Researcher: The target is a PNPLA domain-containing protein, with this sequence: MSKQVALVLGSGGARGYAHIGVIEELEARGYEITCIAGCSMGSVIGGIYAAGKLREYREWVESLDYLDVLRLLDVSFRLGAIRGERVFGKIHEILGEVNIEDLSIPYTAVATDLTNQQEIWFQEGCLHQAMRASAAIPSLFTPVMQGSRMLVDGGLLNPLPIVPVVSAHSDLIIAVNLNATNQKQYHLPVIERPAALKGRFDSMIESLGHKLSFFRRHGDDNTPPELSADALLHPVPAESEEPAEPQLQQPAAAPQGKDSPKSASGTTVVESSGPASLLELVNQSFEVMQTSLAQYKIAGYPPDILINVPKRVCRFFEFYKAPELIALGRQIASDTLDRYEEDNA

The starting minibinder is: MDFDFDFDFDFDDFDFDAYDEGKSPKQYLKLMIKLLLYINYLVYEVISSSSSSSSEVDKALDRLRQHFAILLSAYENDTSPSELRRKLRELQDQ

The two are predicted to dock like this:
Amino acid sequence: MSKQVALVLGSGGARGYAHIGVIEELEARGYEITCIAGCSMGSVIGGIYAAGKLREYREWVESLDYLDVLRLLDVSFRLGAIRGERVFGKIHEILGEVNIEDLSIPYTAVATDLTNQQEIWFQEGCLHQAMRASAAIPSLFTPVMQGSRMLVDGGLLNPLPIVPVVSAHSDLIIAVNLNATNQKQYHLPVIERPAALKGRFDSMIESLGHKLSFFRRHGDDNTPPELSADALLHPVPAESEEPAEPQLQQPAAAPQGKDSPKSASGTTVVESSGPASLLELVNQSFEVMQTSLAQYKIAGYPPDILINVPKRVCRFFEFYKAPELIALGRQIASDTLDRYEEDNA
Amino acid sequence: MDFDFDFDFDFDDFDFDAYDEGKSPKQYLKLMIKLLLYINYLVYEVISSSSSSSSEVDKALDRLRQHFAILLSAYENDTSPSELRRKLRELQDQ
């Protein structure tokens, strides 16, 4: 007899890919997910699963390298929020036109109504629009206006939305907390990219190198760099701890390191006030509050099983680490479920 | 907290024009810290309006007060991003 699960998927940016691994482990063990509530990335993953499209989504996100993520988010070149048309447009393409009430399982996405200072639950209407509102992170995406209401990311007031599933007729409530502060034993695994993806990445780097070489050879006699300068809109190259030019050239485009190391080219580390570094700083501050809120929500409505993914395993914007995060989420779920099943055997 | 935060916050200051391309890094950070102060207060009110009192609630409220003090000081004194990041890391490590 399969156990029925109400699944609560918390906010956590790129760490939200761990939700995919959790879902897959639950299904591999014969658990049946019969109700979902999600916030931010949790609402995206939960909604895609409820729509029966998780495999397609997983395949897409696992194909994304660093440069793909930069293009989807367009965060490296501008200070300010973006509408997110590229990333949410792709999600919409995968989902098609779907209403929440037509999903095979009950689904709630949580957003924050800043105008009325309250959380909002989307339990009907356009799934894609609900996801967009729930994931409208103020440091990155423009708010969603709904009449006079200004809707932003749900994690601001409720990063772990347990309450929407409390009345579900399920055997277990399982919550996935992406803001855990313990669990030092967990680390991202090393996963080698397929050759096709590596070739595509190498091709993009070669293309960027050719473009830069072209400008150096012909910059004297033409004015093409105006387009290049705007494309360069640069994260201020000198102000990023990691390569400021969001590293369209590979040399340092790595995520910010564990310790603020010097640039590989021997340049002195400059103050971390470039666009990407500021976005991380603002998001770090939101995460401090989300940690406290998650602990508060758990204390008020303890789930039957709590799956804790530690914050330290990746930075908020490391969306190119989907394979590693999915694998880690599955491992953490496996360990947690082993413990639960042993204690209840 | 020793400082009264003015909650006549005008959300039109956060409208789509606030996301235009003209903002300097300093202007962007100051706008975002103002939003963070507002959200901190809302979270504080959510937790503090709970009918239950516990050591976990008290710990959460204390962390929120410390966080507010860090953000307010950064807002008022134009604290450098590196110093603000350091203080936030110290708070997260508690």
């Amino acid at each position: 007899m399969s156990k029925q699960v109400a699944l609560v998927l918390g906010s956590g940016g790129a760490r939200g890919y761990a939700h995919i691994g959790v879902i897959e482990e639950l299904e591999a063990r014969g658990y049946e997910i019969t109700c979902i509530a999600g916030c931010s990335m949790g609402s995206v993953i939960g909604g895609i699963y409820a729509a029966g499209k998780l495999r397609e989504y997983r395949e897409w996100v696992e194909s994304l390298d660093y440069l793909d993520v930069l293009r989807l988010l367009d965060v490296s070149f501008r200070l300010g929020a973006i509408r997110g048309e590229r990333v949410f447009g792709k999600i919409h393409e995968i989902l098609g036109e779907v209403n929440i009430e037509d999903l095979s399982i009950p689904y709630t996405a949580v957003a924050t109504d800043l105008t009325n200072q309250q959380e909002i639950w989307f339990q009907e209407g356009c799934l894609h629009q609900a996801m967009r509102a729930s994931a409208a992170i103020p440091s990155l995406f423009t708010p969603v206006m709904q009449g006079s209401r200004m809707l932003v990311d749900g994690g601001l007031l409720n990063p772990l939305p347990i309450v929407p599933v409390v009345s579900a007729h399920s055997d277990l409530i399982i919550a996935v907390n992406l803001n855990a502060t313990n669990q030092k034993q967990y680390h991202l695994p090393v996963i080698e990219r397929p050759a096709a993806l590596k070739g595509r990445f190498d091709s993009m780097i070669e293309s960027l190198g050719h473009k830069l070489s072209f400008f150096r050879r012909h910059g004297d006699d033409n004015t093409p760099p105006e387009l290049s300068a705007d494309a360069l809109l640069h994260p201020v190259p000198a102000e990023s701890e990691e390569p400021a030019e969001p590293q369209l050239q590979q040399p340092a485009a790595a995520p910010q390191g564990k310790d603020s190391p010097k640039s590989a080219s021997g340049t002195t580390v400059v103050e971390s006030s470039g666009p990407a570094s500021l976005l991380e700083l603002v998001n770090q501050s939101f995460e401090v509050m989300q940690t406290s809120l998650a602990q508060y929500k758990i204390a008020g409505y303890p789930p039957d099983i709590l799956i804790n993914v530690p914050k330290r395993v990746c930075r908020f914007f490391e969306f190119y680490k989907a394979p590693e995060l999915i694998a880690l989420g599955r491992q953490i779920a496996s360990d947690t479920l082993d413990r639960y099943e042993e204690d209840n055997a | 907290m020793d400082f009264d935060f003015d909650f006549d916050f005008d959300f039109d200051d956060f409208d789509f024009d606030a996301y235009d391309e003209g903002k300097s890094p300093k202007q962007y950070l100051k706008l975002m810290i103002k939003l963070l102060l507002y959200i901190n207060y809302l979270v504080y009110e959510v937790i503090s309006s709970s009918s239950s009192s516990s050591s976990e609630v008290d710990k959460a409220l204390d962390r929120l007060r410390q966080h507010f003090a860090i953000l307010l000081s950064a807002y008022e004194n134009d604290t450098s991003p590196s110093e603000l990041r350091r203080k936030l890391r110290e708070l997260q490590d508690q």

Modeller: All structures and binding effects here are computed, not measured, and may be mistaken.

Researcher: What does Leu35Ala/Ile39Val/Val46Ala do to the binder?

Modeller: The modelled interaction gets weaker. Binder Leu35 rests against target Pro138, a contact alanine loses. Val39 keeps isoleucine's target partners, Leu156 and Met289, and position 46 only grazes the target either way. The pose shifts, perhaps because smaller side chains fill this hydrophobic patch less well.

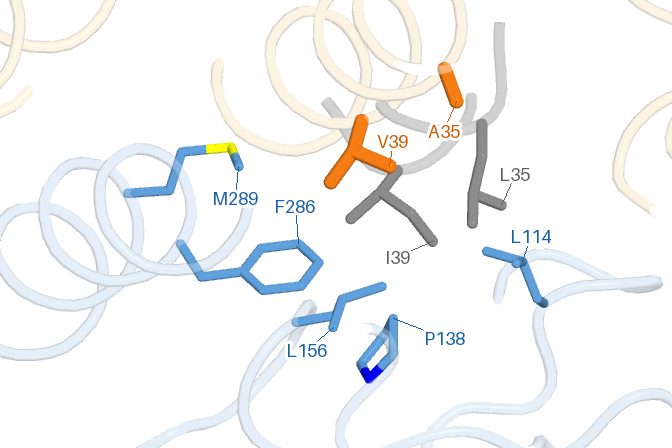
Ile39Val and Leu35Ala near target Pro138, Leu156 and Met289, with old side chains gray, new ones orange and target residues blue. These views use one predicted model apiece and draw its polar contacts as dashes; the description keeps to bonds found in a majority of the models.

Researcher: And Ile39Met alone?

Modeller: It is computed to be unfavorable. Methionine keeps target Leu156 and Met289 and reaches Pro138, but binder Leu35 loses Pro138, and binder Tyr28 loses a hydrogen bond. The longer chain may displace a neighbor instead of adding packing.

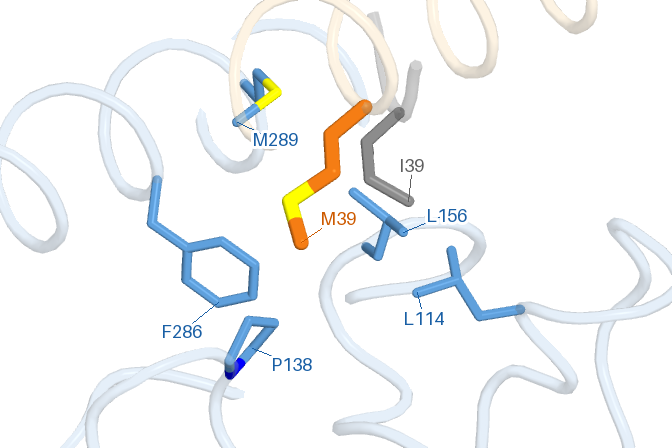
Ile39Met beside target Pro138, Leu156 and Met289.

Researcher: What about Leu88Met, in the fourth helix?

Modeller: The predicted effect is positive, and this becomes the current lead. Both side chains lie against target Gln284 and Ser285, so their contacts don't explain the gain. Flexible methionine may let the helices settle differently: binder Arg63 gains a hydrogen bond to target Ser292.

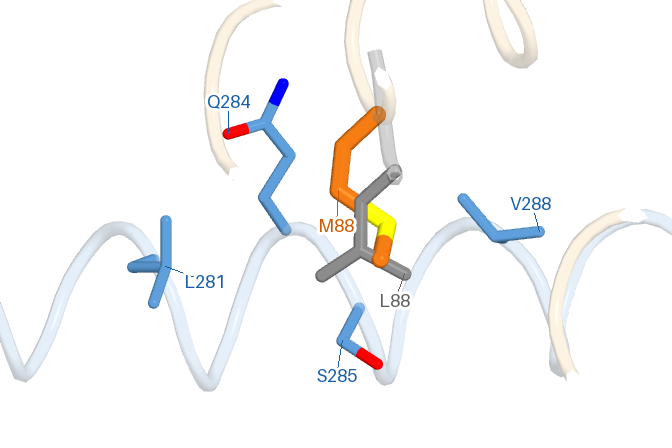
Leu88Met with target Leu281, Gln284 and Ser285.

Researcher: Keeping Met88, how does Tyr19Leu/Arg63Tyr/Arg85Met fare?

Modeller: The calculation strongly disfavors it and finds no reliable binding pose. In the lead, binder Tyr19 touches target Arg78, Arg85 touches target Leu281, and Arg63 hydrogen-bonds to target Ser292 and Gln295. Losing those bonds could matter, but the edits can't be separated.

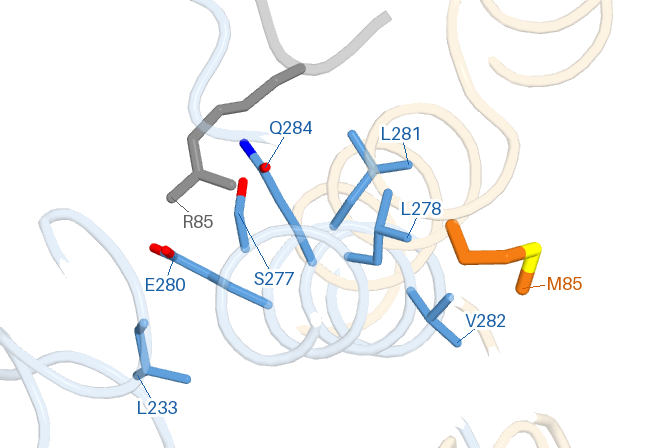
Arg85Met near target Ser277, Glu280 and Leu281, overlaid on the lead's pose.

Researcher: And Asp20His/Pro25Tyr/Met32Thr?

Modeller: The modelled interaction gets much weaker, and the binder shifts. Tyr25 keeps target Leu79 and adds a hydrogen bond to target Ser277. However, position 20 loses its backbone bond to Leu79, and Thr32 trades methionine's target partners, Ser139 and Val282, for Leu278. The new contacts may not repay the disturbance.

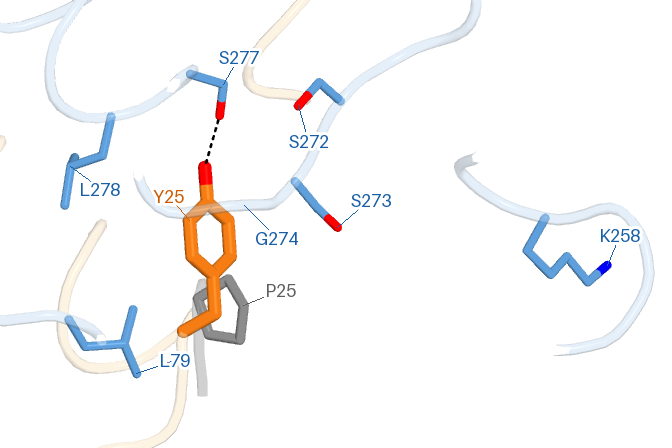
Pro25Tyr near target Leu79, Ser273 and Ser277.

Researcher: What happens with Pro81Leu/Leu84Val/Gln92His?

Modeller: This variant is computed to be favorable and becomes the current lead. Where proline touched only target Leu278, Leu81 also reaches Ser273, Ser277 and Leu281. Val84 retains target Leu281. His92 exchanges a hydrogen bond to target Gln284 for one to Glu287, and bonds to Lys311 through backbone. Broader contact at both ends of the helix plausibly helps, though no single edit can take credit.

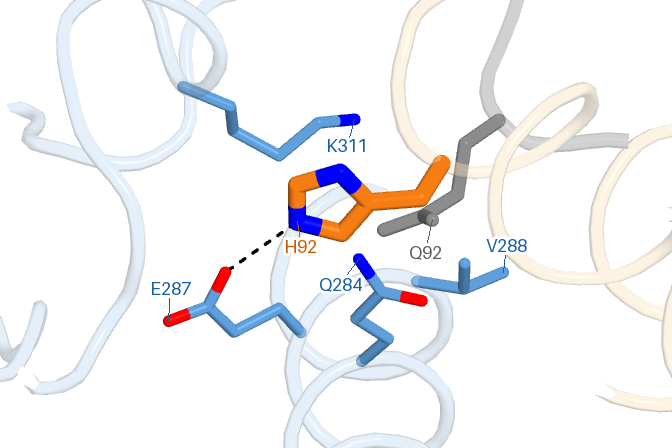
Gln92His among target Gln284, Glu287, Val288 and Lys311.

Researcher: On that lead, what about Glu21Pro/Ile39Met/Ala60Glu?

Modeller: The predicted effect is strongly negative, with no dependable pose. Binder Glu21 has no lasting target contact, but proline could disrupt its helix. Ala60 sits against target Ser292, where glutamate may not fit. Ile39 nestles among target Leu156, Phe286 and Met289, and methionine there was already disfavored.

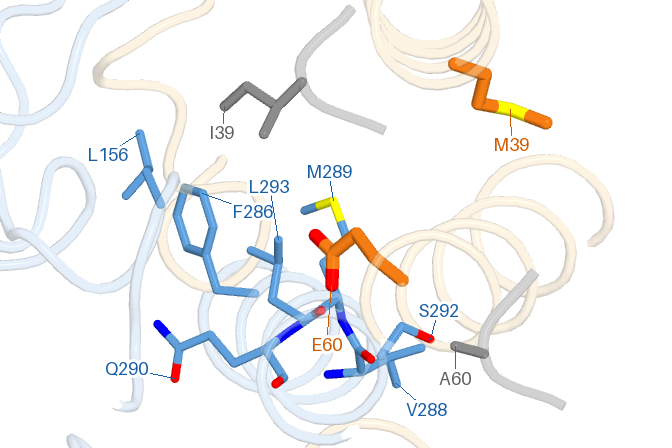
Ile39Met and Ala60Glu near target Leu156, Met289 and Ser292, overlaid on the lead's pose.

Researcher: How about Ala60Ser/Ser82Asn/Arg85Met?

Modeller: The modelled interaction gets far weaker, and the pose moves. Ser60 stays against target Ser292, and Asn82 makes fuller contact with target Glu271. Met85 still touches target Leu281 but lacks arginine's hydrogen bond to Ser277 and salt bridge with Glu280. That polar loss is a plausible cause.

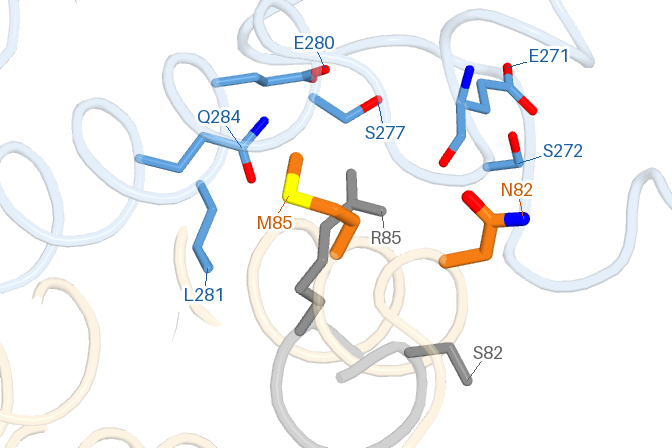
Arg85Met and Ser82Asn near target Glu271, Ser277 and Glu280.

Researcher: And Glu56Ser/Arg85Leu/Arg89Met?

Modeller: It is computed to be highly unfavorable, and no pose is convincing. Binder Glu56 only brushes target Gln295, while Arg89 lies on target Gln284. Removing both arginines might ease repulsion from target Arg315, but leucine cannot supply Arg85's polar bonds.

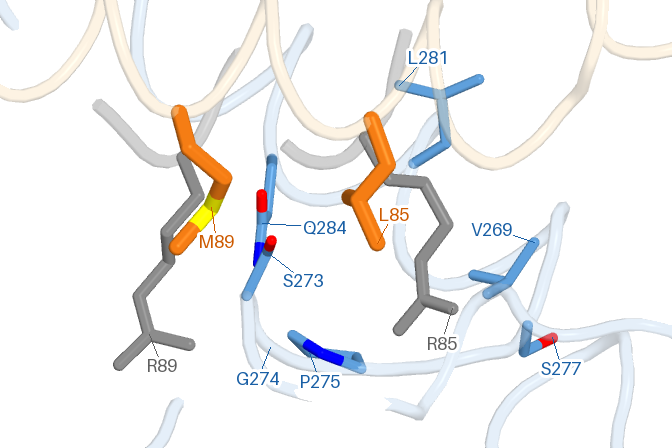
Arg85Leu and Arg89Met near target Ser277, Leu281 and Gln284, overlaid on the lead's pose.

Researcher: What does Leu36His/Ser54Ile/Val84Trp do?

Modeller: The calculation disfavors it heavily and cannot place the binder with confidence. Binder Leu36 contacts target Val282, Ser285 and Phe286, a largely nonpolar patch that may suit histidine poorly. Tryptophan could crowd target Leu281, where Val84 sits. Binder Ser54 is peripheral.

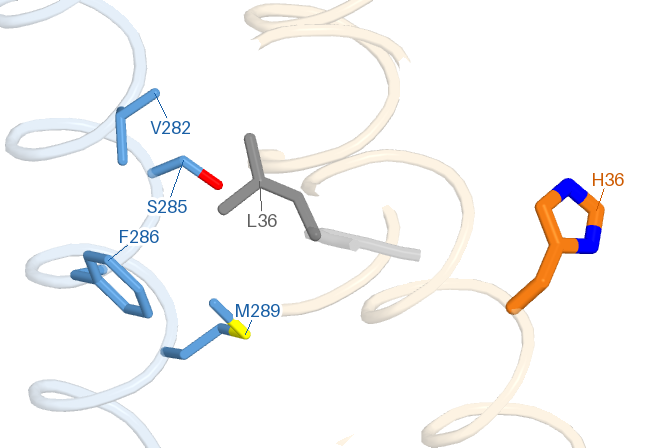
Leu36His near target Val282, Ser285 and Phe286, overlaid on the lead's pose.

Researcher: What about Asp20Pro/Arg63Phe/Arg89His?

Modeller: The predicted effect is sharply negative, without a trustworthy pose. Proline cannot make binder Asp20's salt bridge with target Arg78, nor phenylalanine Arg63's hydrogen bonds to target Ser292 and Gln295. Either loss, or the change beside target Gln284 at position 89, could contribute.

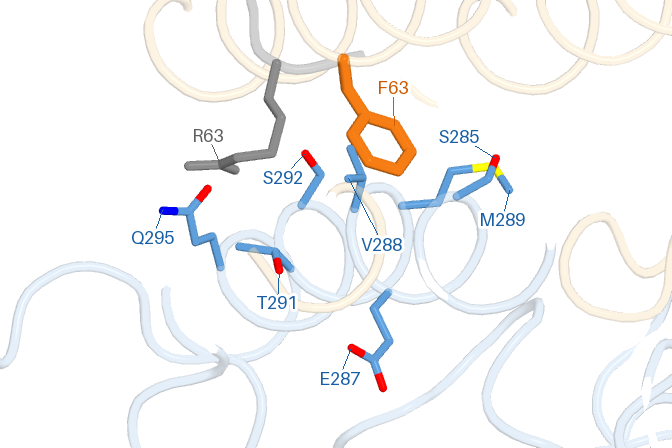
Arg63Phe near target Val288, Ser292 and Gln295, overlaid on the lead's pose.

Researcher: And Tyr28Arg/Val43Ala/His92Asn?

Modeller: The modelled interaction stays about the same, so the lead stands. Arg28 gives up tyrosine's contact with target Leu79, while Ala43 still touches target Leu293. Asn92 loses the bond to target Glu287 but hydrogen-bonds to Lys311 and the backbone of Gln284 and Val288, which may compensate.

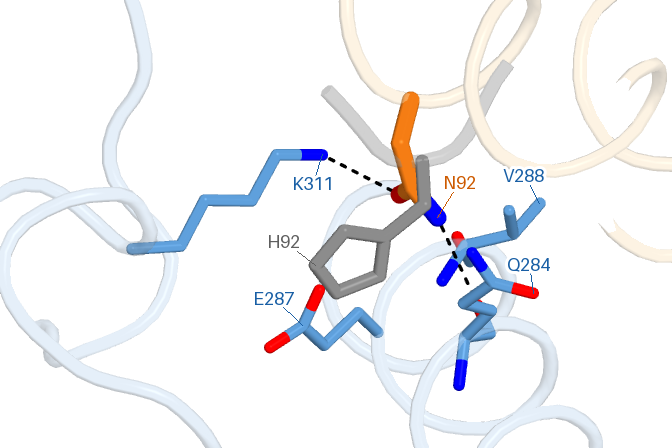
His92Asn among target Gln284, Glu287, Val288 and Lys311.

Researcher: How does Asp20Tyr/Leu29Tyr/Met88Ser fare?

Modeller: It is computed to be very unfavorable, leaving the pose uncertain. Tyr20 cannot form a salt bridge with target Arg78, and Tyr29 adds bulk where leucine skims target Leu278. Serine is probably too short to cover target Leu281, Gln284 and Ser285 as Met88 does.

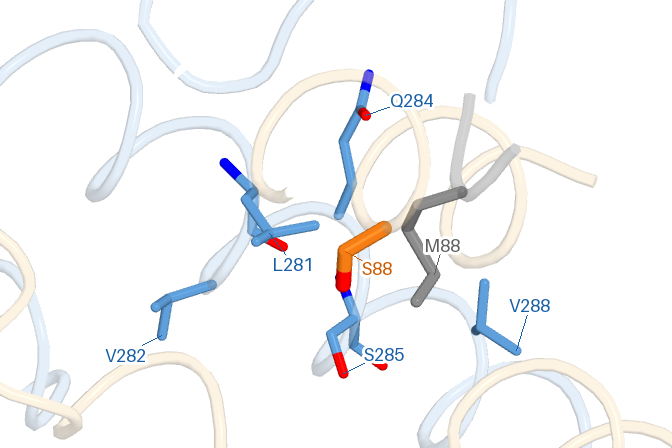
Met88Ser near target Leu281, Gln284 and Ser285, overlaid on the lead's pose.

Researcher: What about Asp20Ala/Arg63Lys/Ser80Arg?

Modeller: The modelled interaction gets much weaker, with no credible pose. Binder Ser80 has no stable target contact, and Ala20 removes the charge paired with target Arg78. Lysine keeps position 63 positive but may not bridge target Ser292 and Gln295 as arginine's branched tip does.

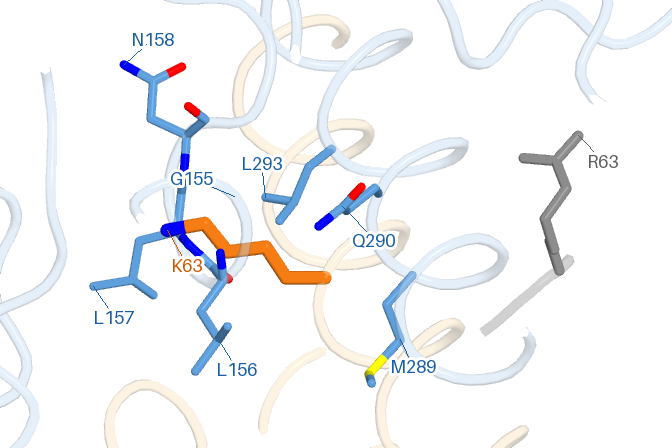
Arg63Lys with target Leu156, Met289 and Leu293, overlaid on the lead's pose.

Researcher: And Tyr28Arg by itself?

Modeller: The predicted effect is roughly neutral, and the edit is not kept. Arginine loses tyrosine's contact with target Leu79 and finds no lasting replacement, suggesting that this contact contributes little.

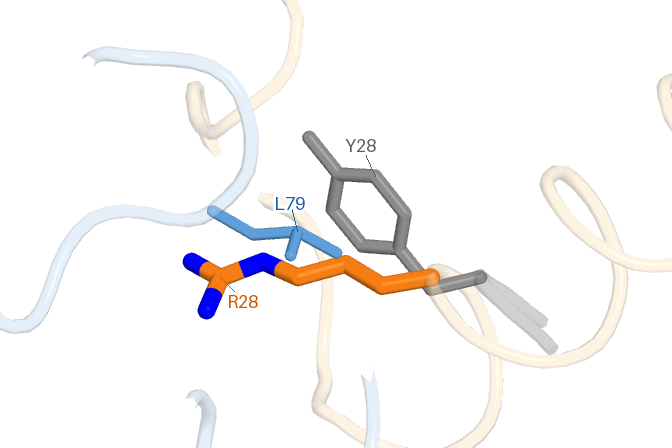
Tyr28Arg beside target Leu79.

Researcher: What does Ser80His/Leu81His/Arg85Asn do?

Modeller: The calculation strongly disfavors it and settles on no clear pose. Although binder position 80 lacks a regular partner, His81 puts a polar ring where leucine meets target Leu278 and Leu281. Asn85 is uncharged and probably too short to replace arginine beside target Glu280.

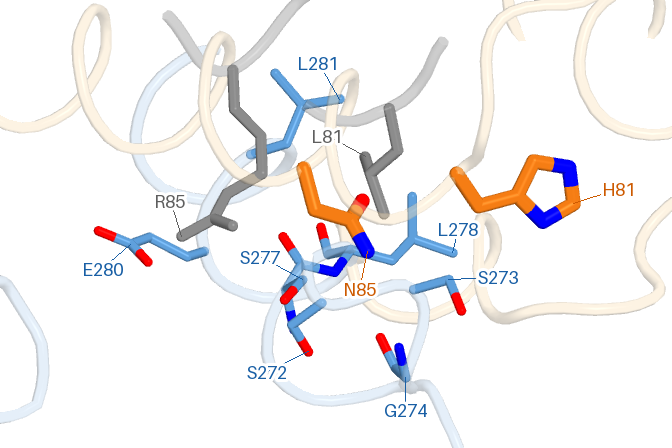
Leu81His and Arg85Asn near target Leu278, Glu280 and Leu281, overlaid on the lead's pose.

Researcher: Which design comes out best overall?

Modeller: The one carrying Pro81Leu/Leu84Val/Leu88Met/Gln92His. Its modelled interaction is much stronger than the starting design's, and its interface is confidently predicted.

Its sequence is: MDFDFDFDFDFDDFDFDAYDEGKSPKQYLKLMIKLLLYINYLVYEVISSSSSSSSEVDKALDRLRQHFAILLSAYENDTSLSEVRRKMRELHDQ

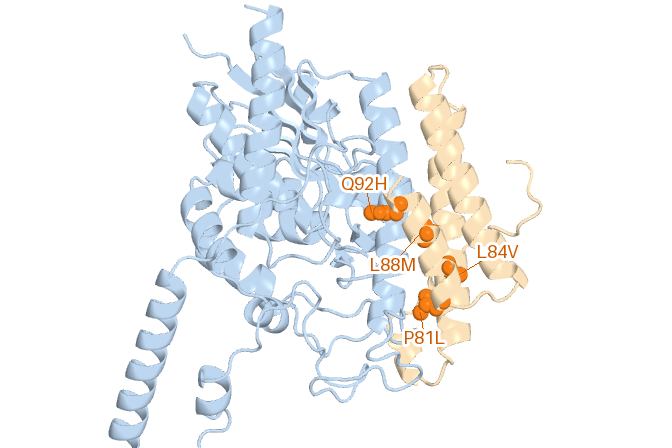
The final complex, with the target pale blue, the binder pale orange and side chains that differ from the start as orange spheres.

Researcher: What does this target want from a binder?

Modeller: The predictions favor nonpolar side chains along the target helix running from Ser277 to Tyr296. Binder Leu81, Val84 and Met88 gather around target Leu281, while binder Leu36 and Ile39 cover target Phe286, with Ile39 also reaching Leu156 and Met289. Methionine is preferred to leucine at 88, but isoleucine to methionine at 39.

Around that core, they favor polar partners: binder Asp20 for target Arg78, Arg63 for target Ser292 and Gln295, and Arg85 for target Ser277 and Glu280. Every variant replacing one of these three is predicted to be far worse, though always alongside other edits. Position 92 appears to accept either histidine or asparagine as a hydrogen-bonding partner, and position 28 tolerates arginine.

With the same caution about grouped edits, the predictions argue against polar replacements at 36, 81 and 88, bulk at 60 and 84, and giving up those salt bridges and hydrogen bonds.